The starting design is an antibody Fv modelled against an acidic face of a DUF5619 domain-containing protein from Eubacteriales, which it meets mainly through CDR-H1, CDR-H3 and CDR-L2.

Target sequence, possibly a single domain: MKAPKEIASKAERYEELKKEIDTLYEELEEFANANGFEDFWINGFGVSQEPNGEEQFNGEYCDQWMRGEDSGDGIYYYPIEGSTQYFWIAYAF

Starting design: VH: QVQLQESGPGLVKPSETLSLTCTVSGGSVTLRRALWGWIRQPPGKGLEWIGSISHSGTAYYNPSLKSRVTISVDTSKNQFSLKMNSMTAADTAVYYCAREQLRRKSFFTDGITADIDYWGQGTLVTVSS VL: QSALTQPPSVSGAPGQRVAISCTGSSANIGADGHIHWYQQLPRTAPKLLIYGRGLRASGVPDRFSGSQSGTSASLVITGLQPEDEADYFCQSYVDSTNRTVFGTGTKVTVL

All structures and binding outcomes here are computed predictions, not measurements. Numbering runs sequentially along each chain; binder residues carry VH or VL, and unprefixed residues belong to the target.

VH Arg32, VH Arg33, VH Arg99 and VH Arg103 form salt bridges with Asp39, Glu29, Glu38 and Glu30 respectively, while VL Arg53 pairs with Asp22. Several VH side chains gather around Trp41 on a target strand. VH Phe107 and VH Phe108 lie against the helix bearing Lys18, Ile21, Asp22 and Tyr25.

## Charges beside CDR-L2

Can the VL Y51D+G52R variant out-bind the starting design, its parent? No, it is predicted to fall short.

In the parent, VL Tyr51 hydrogen-bonds to Glu30 and VL Gly52 only grazes Glu26. The variant has no reliable pose, but aspartate may repel Glu30, and arginine may crowd the glycine's spot.

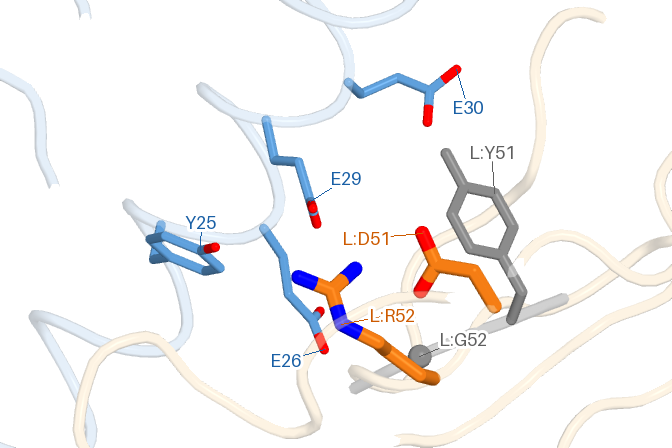
VL Y51D+G52R laid onto the parent's pose, with old side chains gray, new ones orange, and target residues, including Glu26 and Glu30, blue. Here and below, any dashes link polar atoms that lie close in one sampled model; some don't hold up in repeat predictions, and the text doesn't count them.

## Two rings and a glycine

If VH L102Y and VL R53G+L55F were made, would binding suffer? Yes, predicted binding would suffer badly.

VH Leu102 rests on Trp41, VL Leu55 on Glu26, and VL Arg53 engages Asp22 and Glu26. The new contacts are uncertain, though glycine cannot keep the Asp22 salt bridge and either ring might fit poorly.

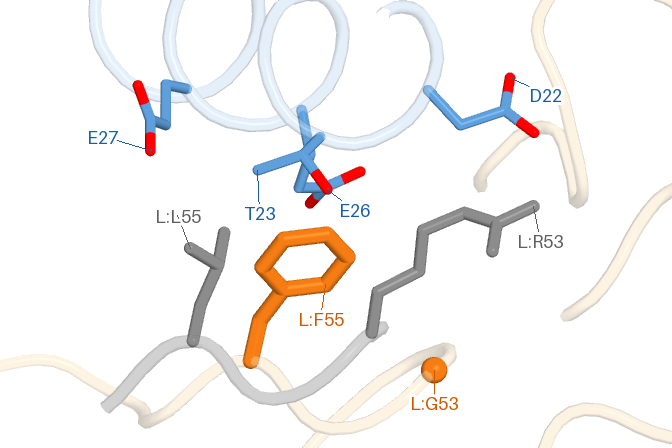
VL R53G+L55F near Asp22, Glu26 and Glu27.

## Moving aromatics within CDR-H3

Is the effect of VH R104Y+F108L on predicted affinity positive, negative, or null? Strongly negative.

VH Arg104 lies against Trp41 and hydrogen-bonds to Tyr25 and the Ile42 backbone, while VH Phe108 covers the helix. No dependable pose emerges; perhaps a rigid tyrosine cannot follow arginine's path, or leucine covers too little.

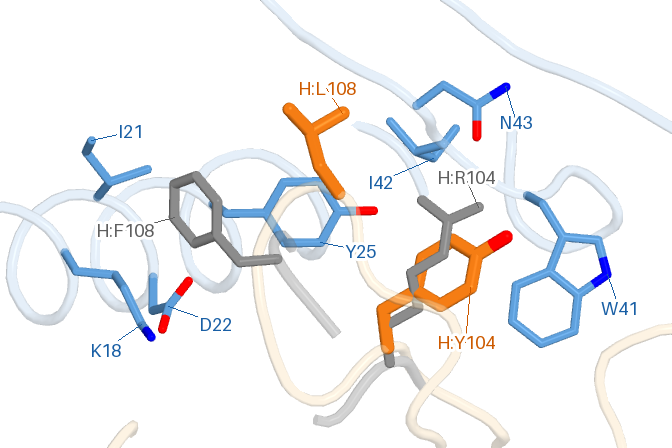
VH R104Y+F108L with Lys18, Ile21, Tyr25 and Trp41.

## Lysines for arginines

Can VH R33K+R104K out-bind the parent? No, the prediction is roughly a tie, so the parent stays.

VH Lys33 keeps the Glu29 salt bridge and Phe40 backbone bond but lets go of Asn33. VH Lys104 still touches Trp41, without arginine's hydrogen bonds. Positive charge and a long, flexible stem may matter more than the lost bonds.

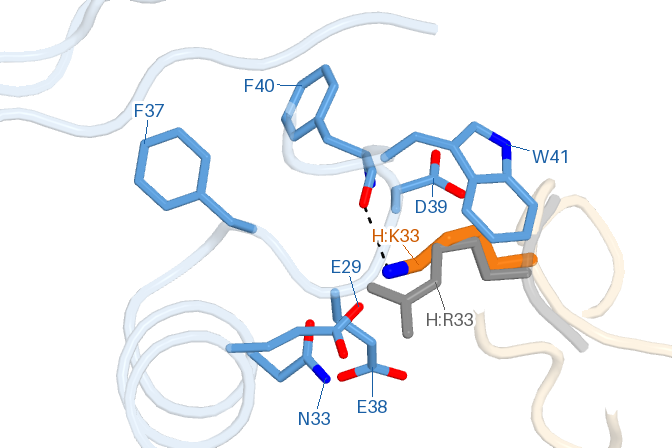
VH R33K beside Glu29, Asn33, Phe40 and Trp41.

## An acid in CDR-H1

Would binding suffer with VH R33E+I112V and VL G52L? Yes, modelled binding would drop steeply.

Glutamate replaces the partner of Glu29, so repulsion is plausible. However, valine also shortens a side chain touching Trp41, and leucine adds bulk near Glu26. The variant cannot be placed confidently, and these effects remain entangled.

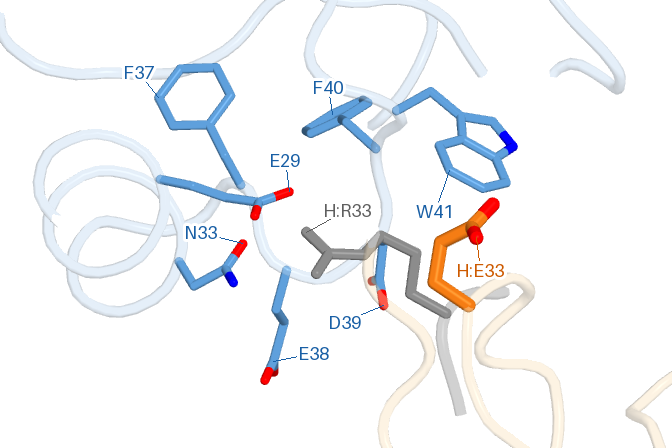
VH R33E near Glu29, Asp39 and Trp41.

## Tryptophans and a glutamine

Is the computed effect of VH R33W+F107Q+F108W on affinity positive, negative, or null? Negative, by a wide margin.

Tryptophan cannot reproduce the Glu29 salt bridge, glutamine removes the ring lying on Tyr25 and Asn43, and VH Trp108 needs more room by the helix. Any could contribute, since no trustworthy pose results.

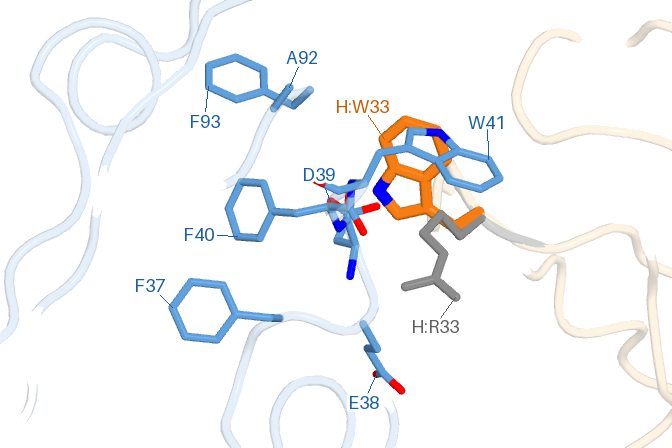
VH R33W laid onto the parent's pose near Asp39, Phe40 and Trp41.

## Both third loops

Can VH Q101Y+R104K with VL T97V out-bind the parent? Yes, it is predicted to, and it becomes the new parent.

VH Gln101 hardly reaches Asn33 and Glu38, whereas tyrosine lies against both and hydrogen-bonds to Asn33 and the Glu38 backbone. VH Arg33 trades its Asn33 bond for one from its backbone to Asp39. VH Lys104 retains Trp41 and Ile42 but loses the Tyr25 bond, and VL Val97 has no steady contact. The tyrosine offers a plausible explanation, although it is not tested alone.

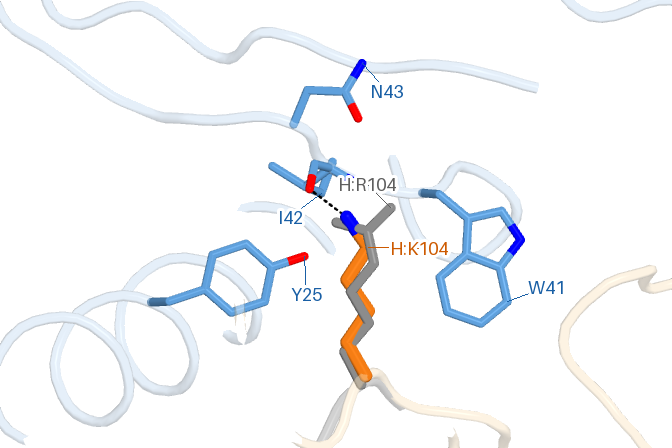
VH R104K beside Tyr25, Trp41 and Ile42.

## Neighbouring positive charges

If VH R103H+K104Y were made, would binding suffer? Yes, severely, according to the prediction.

Histidine, usually neutral, is a poor substitute in the Glu30 salt bridge, and tyrosine replaces the lysine touching Trp41 and Ile42. The new arrangement is unresolved, but removing positive charges probably weakens attraction to this acidic face.

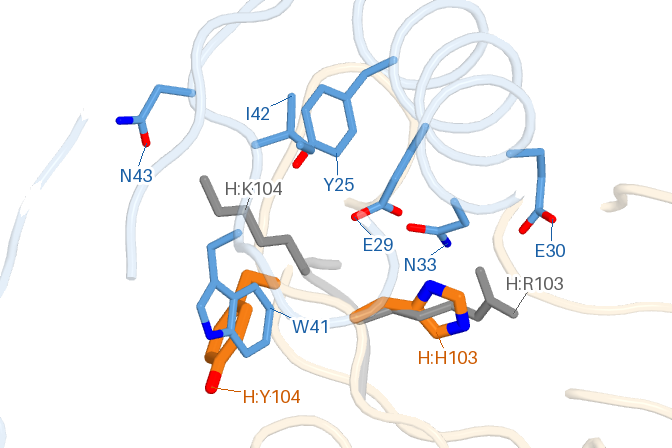
VH R103H+K104Y laid onto the parent's pose near Glu30, Trp41 and Ile42.

## A leucine and an aspartate

Is the effect of VH Y101L with VL G52D positive, negative, or null? Sharply negative for predicted affinity.

Leucine lacks the hydroxyl that lets VH Tyr101 bond to Asn33 and Glu38, while aspartate brings like charge toward Glu26. Both explanations are inferences, as the variant finds no convincing pose.

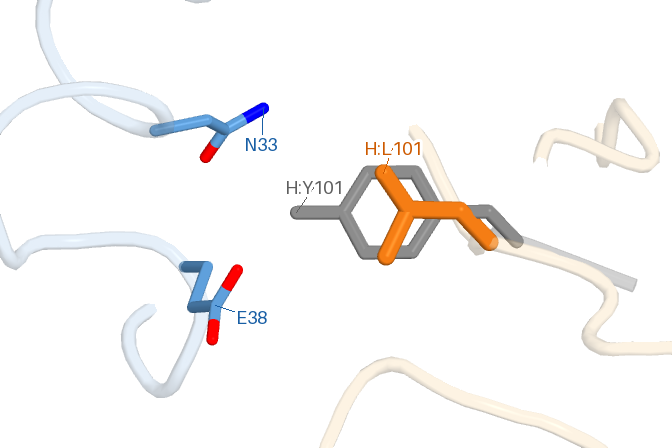
VH Y101L beside Asn33 and Glu38.

## Conservative swaps

Can VH R33K+T58S with VL S96N out-bind the parent? No, it about ties in the prediction and is set aside.

Like arginine, VH Lys33 pairs with Glu29, bonds to Asp39 and Phe40, and touches Trp41. The other positions make no steady target contact before or after.

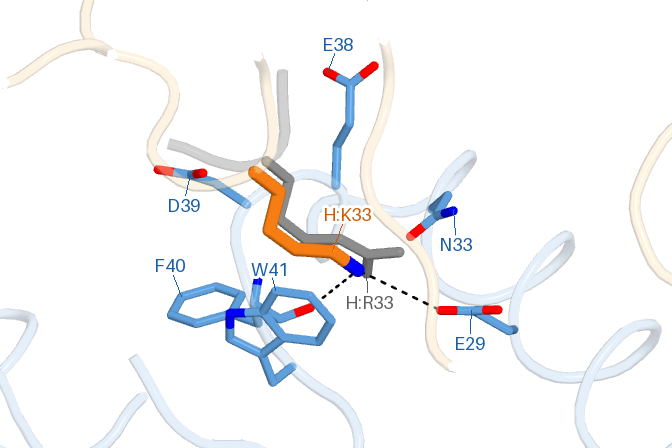
VH R33K with Glu29, Asp39, Phe40 and Trp41.

## Both first loops

If VH R33K and VL H34L were made, would binding suffer? No, predicted binding would actually improve, and both mutations carry forward.

VH Lys33 preserves arginine's contacts, and VL Leu34, like the histidine, merely brushes Glu26. Elsewhere, VH Lys104 gains contact with Tyr25, and VL Arg53 adds a salt bridge to Glu26. Since earlier VH R33K variants tie, an indirect effect of the leucine is possible, but unproven.

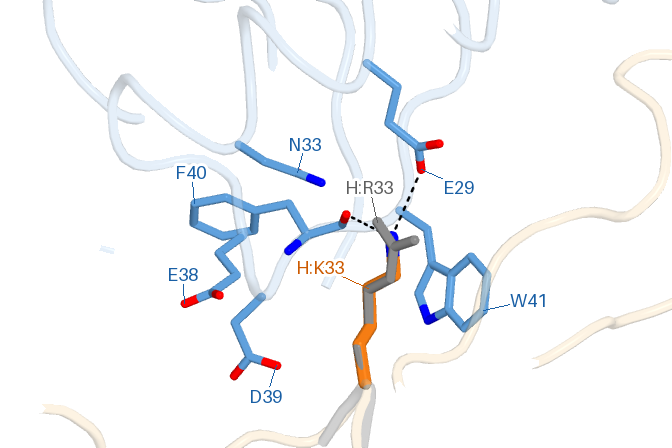
VH R33K among Glu29, Asn33, Asp39 and Phe40.

## Around the rim

Is the effect of VH S54D+K105A with VL L55M on predicted affinity positive, negative, or null? Positive, making this the new parent.

VL Met55 touches Glu26 and Glu27 just as leucine does, and neither VH position holds a steady contact. VL Asp32 even ends up near the like-charged Asp22. The contacts do not explain this gain.

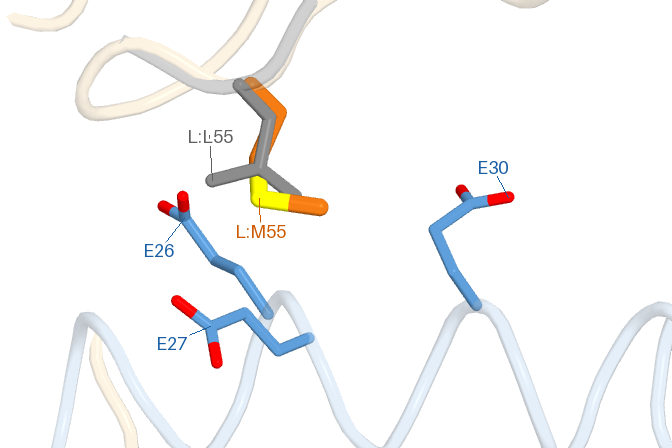
VL L55M beside Glu26, Glu27 and Glu30.

## Along the helix

Can VH F108Y with VL Y51N+R53H out-bind the parent? No, its modelled binding falls far short.

VH Tyr108 bonds to the Lys18 backbone but leaves Asp22. VL Asn51 bonds to Glu26 instead of Glu30, and VL His53 forfeits the salt bridges to Asp22 and Glu26. VH Ser106 also releases Asp22. New contacts, including a bridge from VH Arg103 to Glu26, apparently cannot compensate.

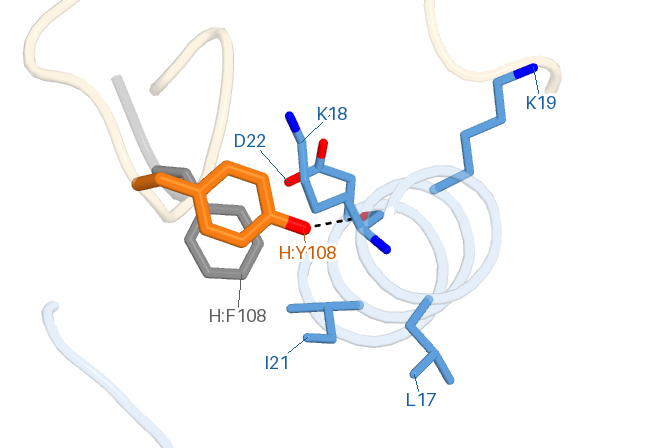
VH F108Y against Lys18, Ile21 and Asp22.

## Smaller side chains

Would binding suffer with VH L102A+S106G and VL Y51H? Yes, it is predicted to weaken.

VH Ala102 scarcely reaches Trp41, VH Gly106 loses serine's bond to Asp22, and VL His51 loses tyrosine's bond to Glu30. Each replacement seems too short for the job, though their shares are unknown.

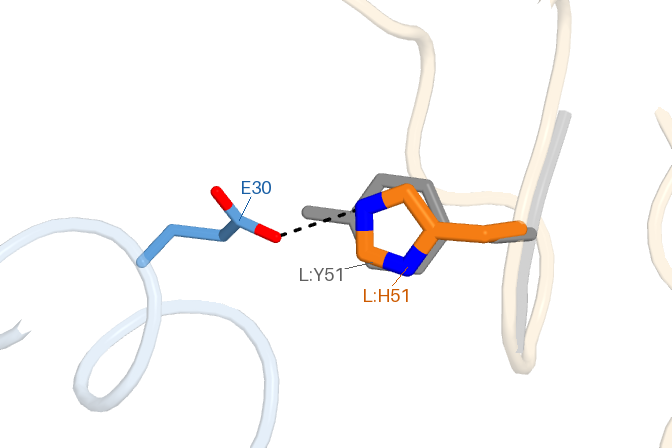
VL Y51H beside Glu30.

## Three arginines

Is the effect of VH R32L+R99K with VL R53N on computed affinity positive, negative, or null? Negative.

VH Lys99 keeps the Glu38 salt bridge. VH Leu32 still touches Asp39 and bonds through its backbone, but cannot pair charges. VL Asn53 hydrogen-bonds to Glu26 while surrendering the bridges to Asp22 and Glu26. Lost charge pairing is the likely cost.

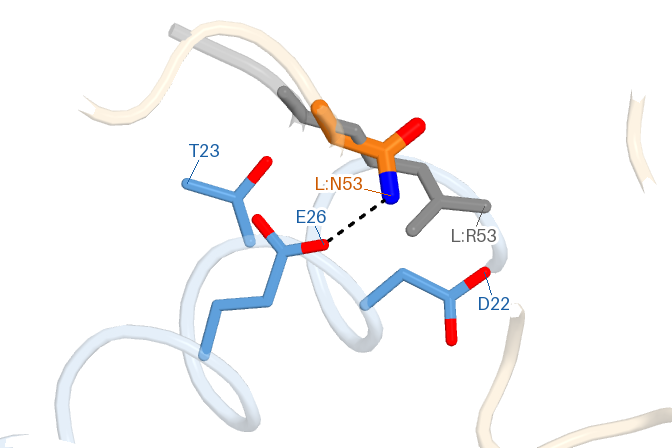
VL R53N near Asp22, Thr23 and Glu26.

## CDR-H3 and CDR-L2 together

Can VH F108D with VL G52Q+M55Y out-bind the parent? No, it is predicted to trail far behind.

VH Asp108 gives up phenylalanine's packing on Lys18, Ile21 and Asp22, and VH Phe107 shifts from Asn43 and Gly44 toward Ile21. VL Gln52 meets Glu26, while VL Tyr55 trades Glu26 and Glu27 for Glu30. Reduced nonpolar cover on the helix may contribute.

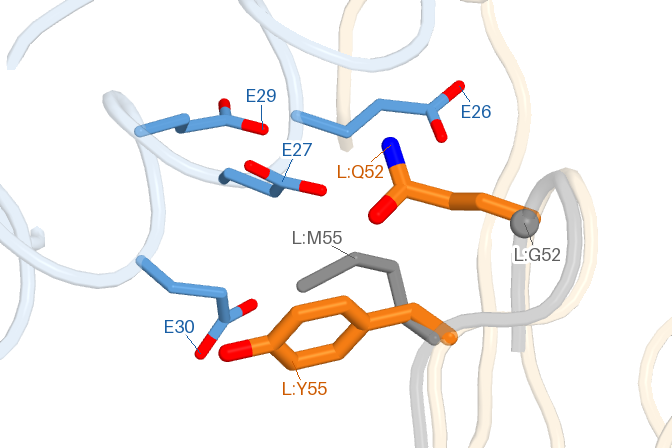
VL G52Q+M55Y near Glu26, Glu27 and Glu30.

## A tyrosine and a glycine

If VH R99Y+S106G were made, would binding suffer? Yes, predicted binding would decline.

VH Tyr99 makes no steady contact in place of the Glu38 salt bridge, and glycine again drops serine's bond to Asp22. That aspartate finds new hydrogen bonds with VH Thr109 and the VH Phe108 backbone, but these seem insufficient.

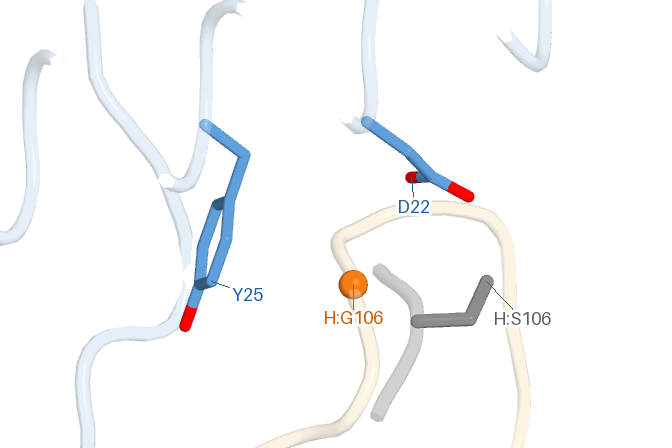
VH S106G beside Asp22 and Tyr25.

## What this target wants

The best design carries VH R33K+S54D+Q101Y+R104K+K105A and VL H34L+L55M+T97V. It is predicted to bind far better than the start, with moderate confidence in its modelled interface.

Final design: VH: QVQLQESGPGLVKPSETLSLTCTVSGGSVTLRKALWGWIRQPPGKGLEWIGSIDHSGTAYYNPSLKSRVTISVDTSKNQFSLKMNSMTAADTAVYYCAREYLRKASFFTDGITADIDYWGQGTLVTVSS VL: QSALTQPPSVSGAPGQRVAISCTGSSANIGADGLIHWYQQLPRTAPKLLIYGRGMRASGVPDRFSGSQSGTSASLVITGLQPEDEADYFCQSYVDSVNRTVFGTGTKVTVL

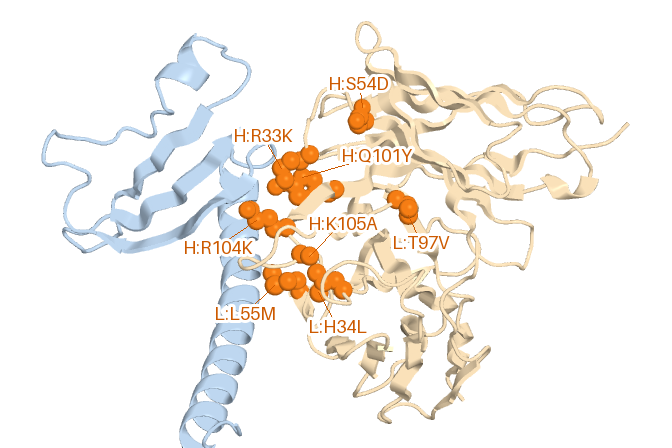
The final complex, with the target pale blue, the binder pale orange and side chains that differ from the start as orange spheres.

The predictions favor positive side chains facing the target's acids: VH Arg32 at Asp39, VH Lys33 at Glu29, VH Arg99 at Glu38, VH Arg103 at Glu29 and Glu30, and VL Arg53 at Asp22 and Glu26. Either lysine or arginine appears acceptable at VH positions 33 and 104.

They also favor nonpolar cover, with VH Leu102 and VH Ile112 on Trp41, and VH Phe107 and VH Phe108 along the helix. Hydroxyl groups complete the interface: VH Tyr101 reaches Asn33 and Glu38, VH Ser106 reaches Asp22, and VL Tyr51 reaches Glu30.

Because mutations come in groups, single-position lessons remain inferences. Still, the predictions disfavor neutralizing or reversing those positive charges, adding acids opposite Glu26 or Glu30, enlarging VL Gly52, replacing the CDR-H3 phenylalanines, and trimming side chains until they no longer reach their partners.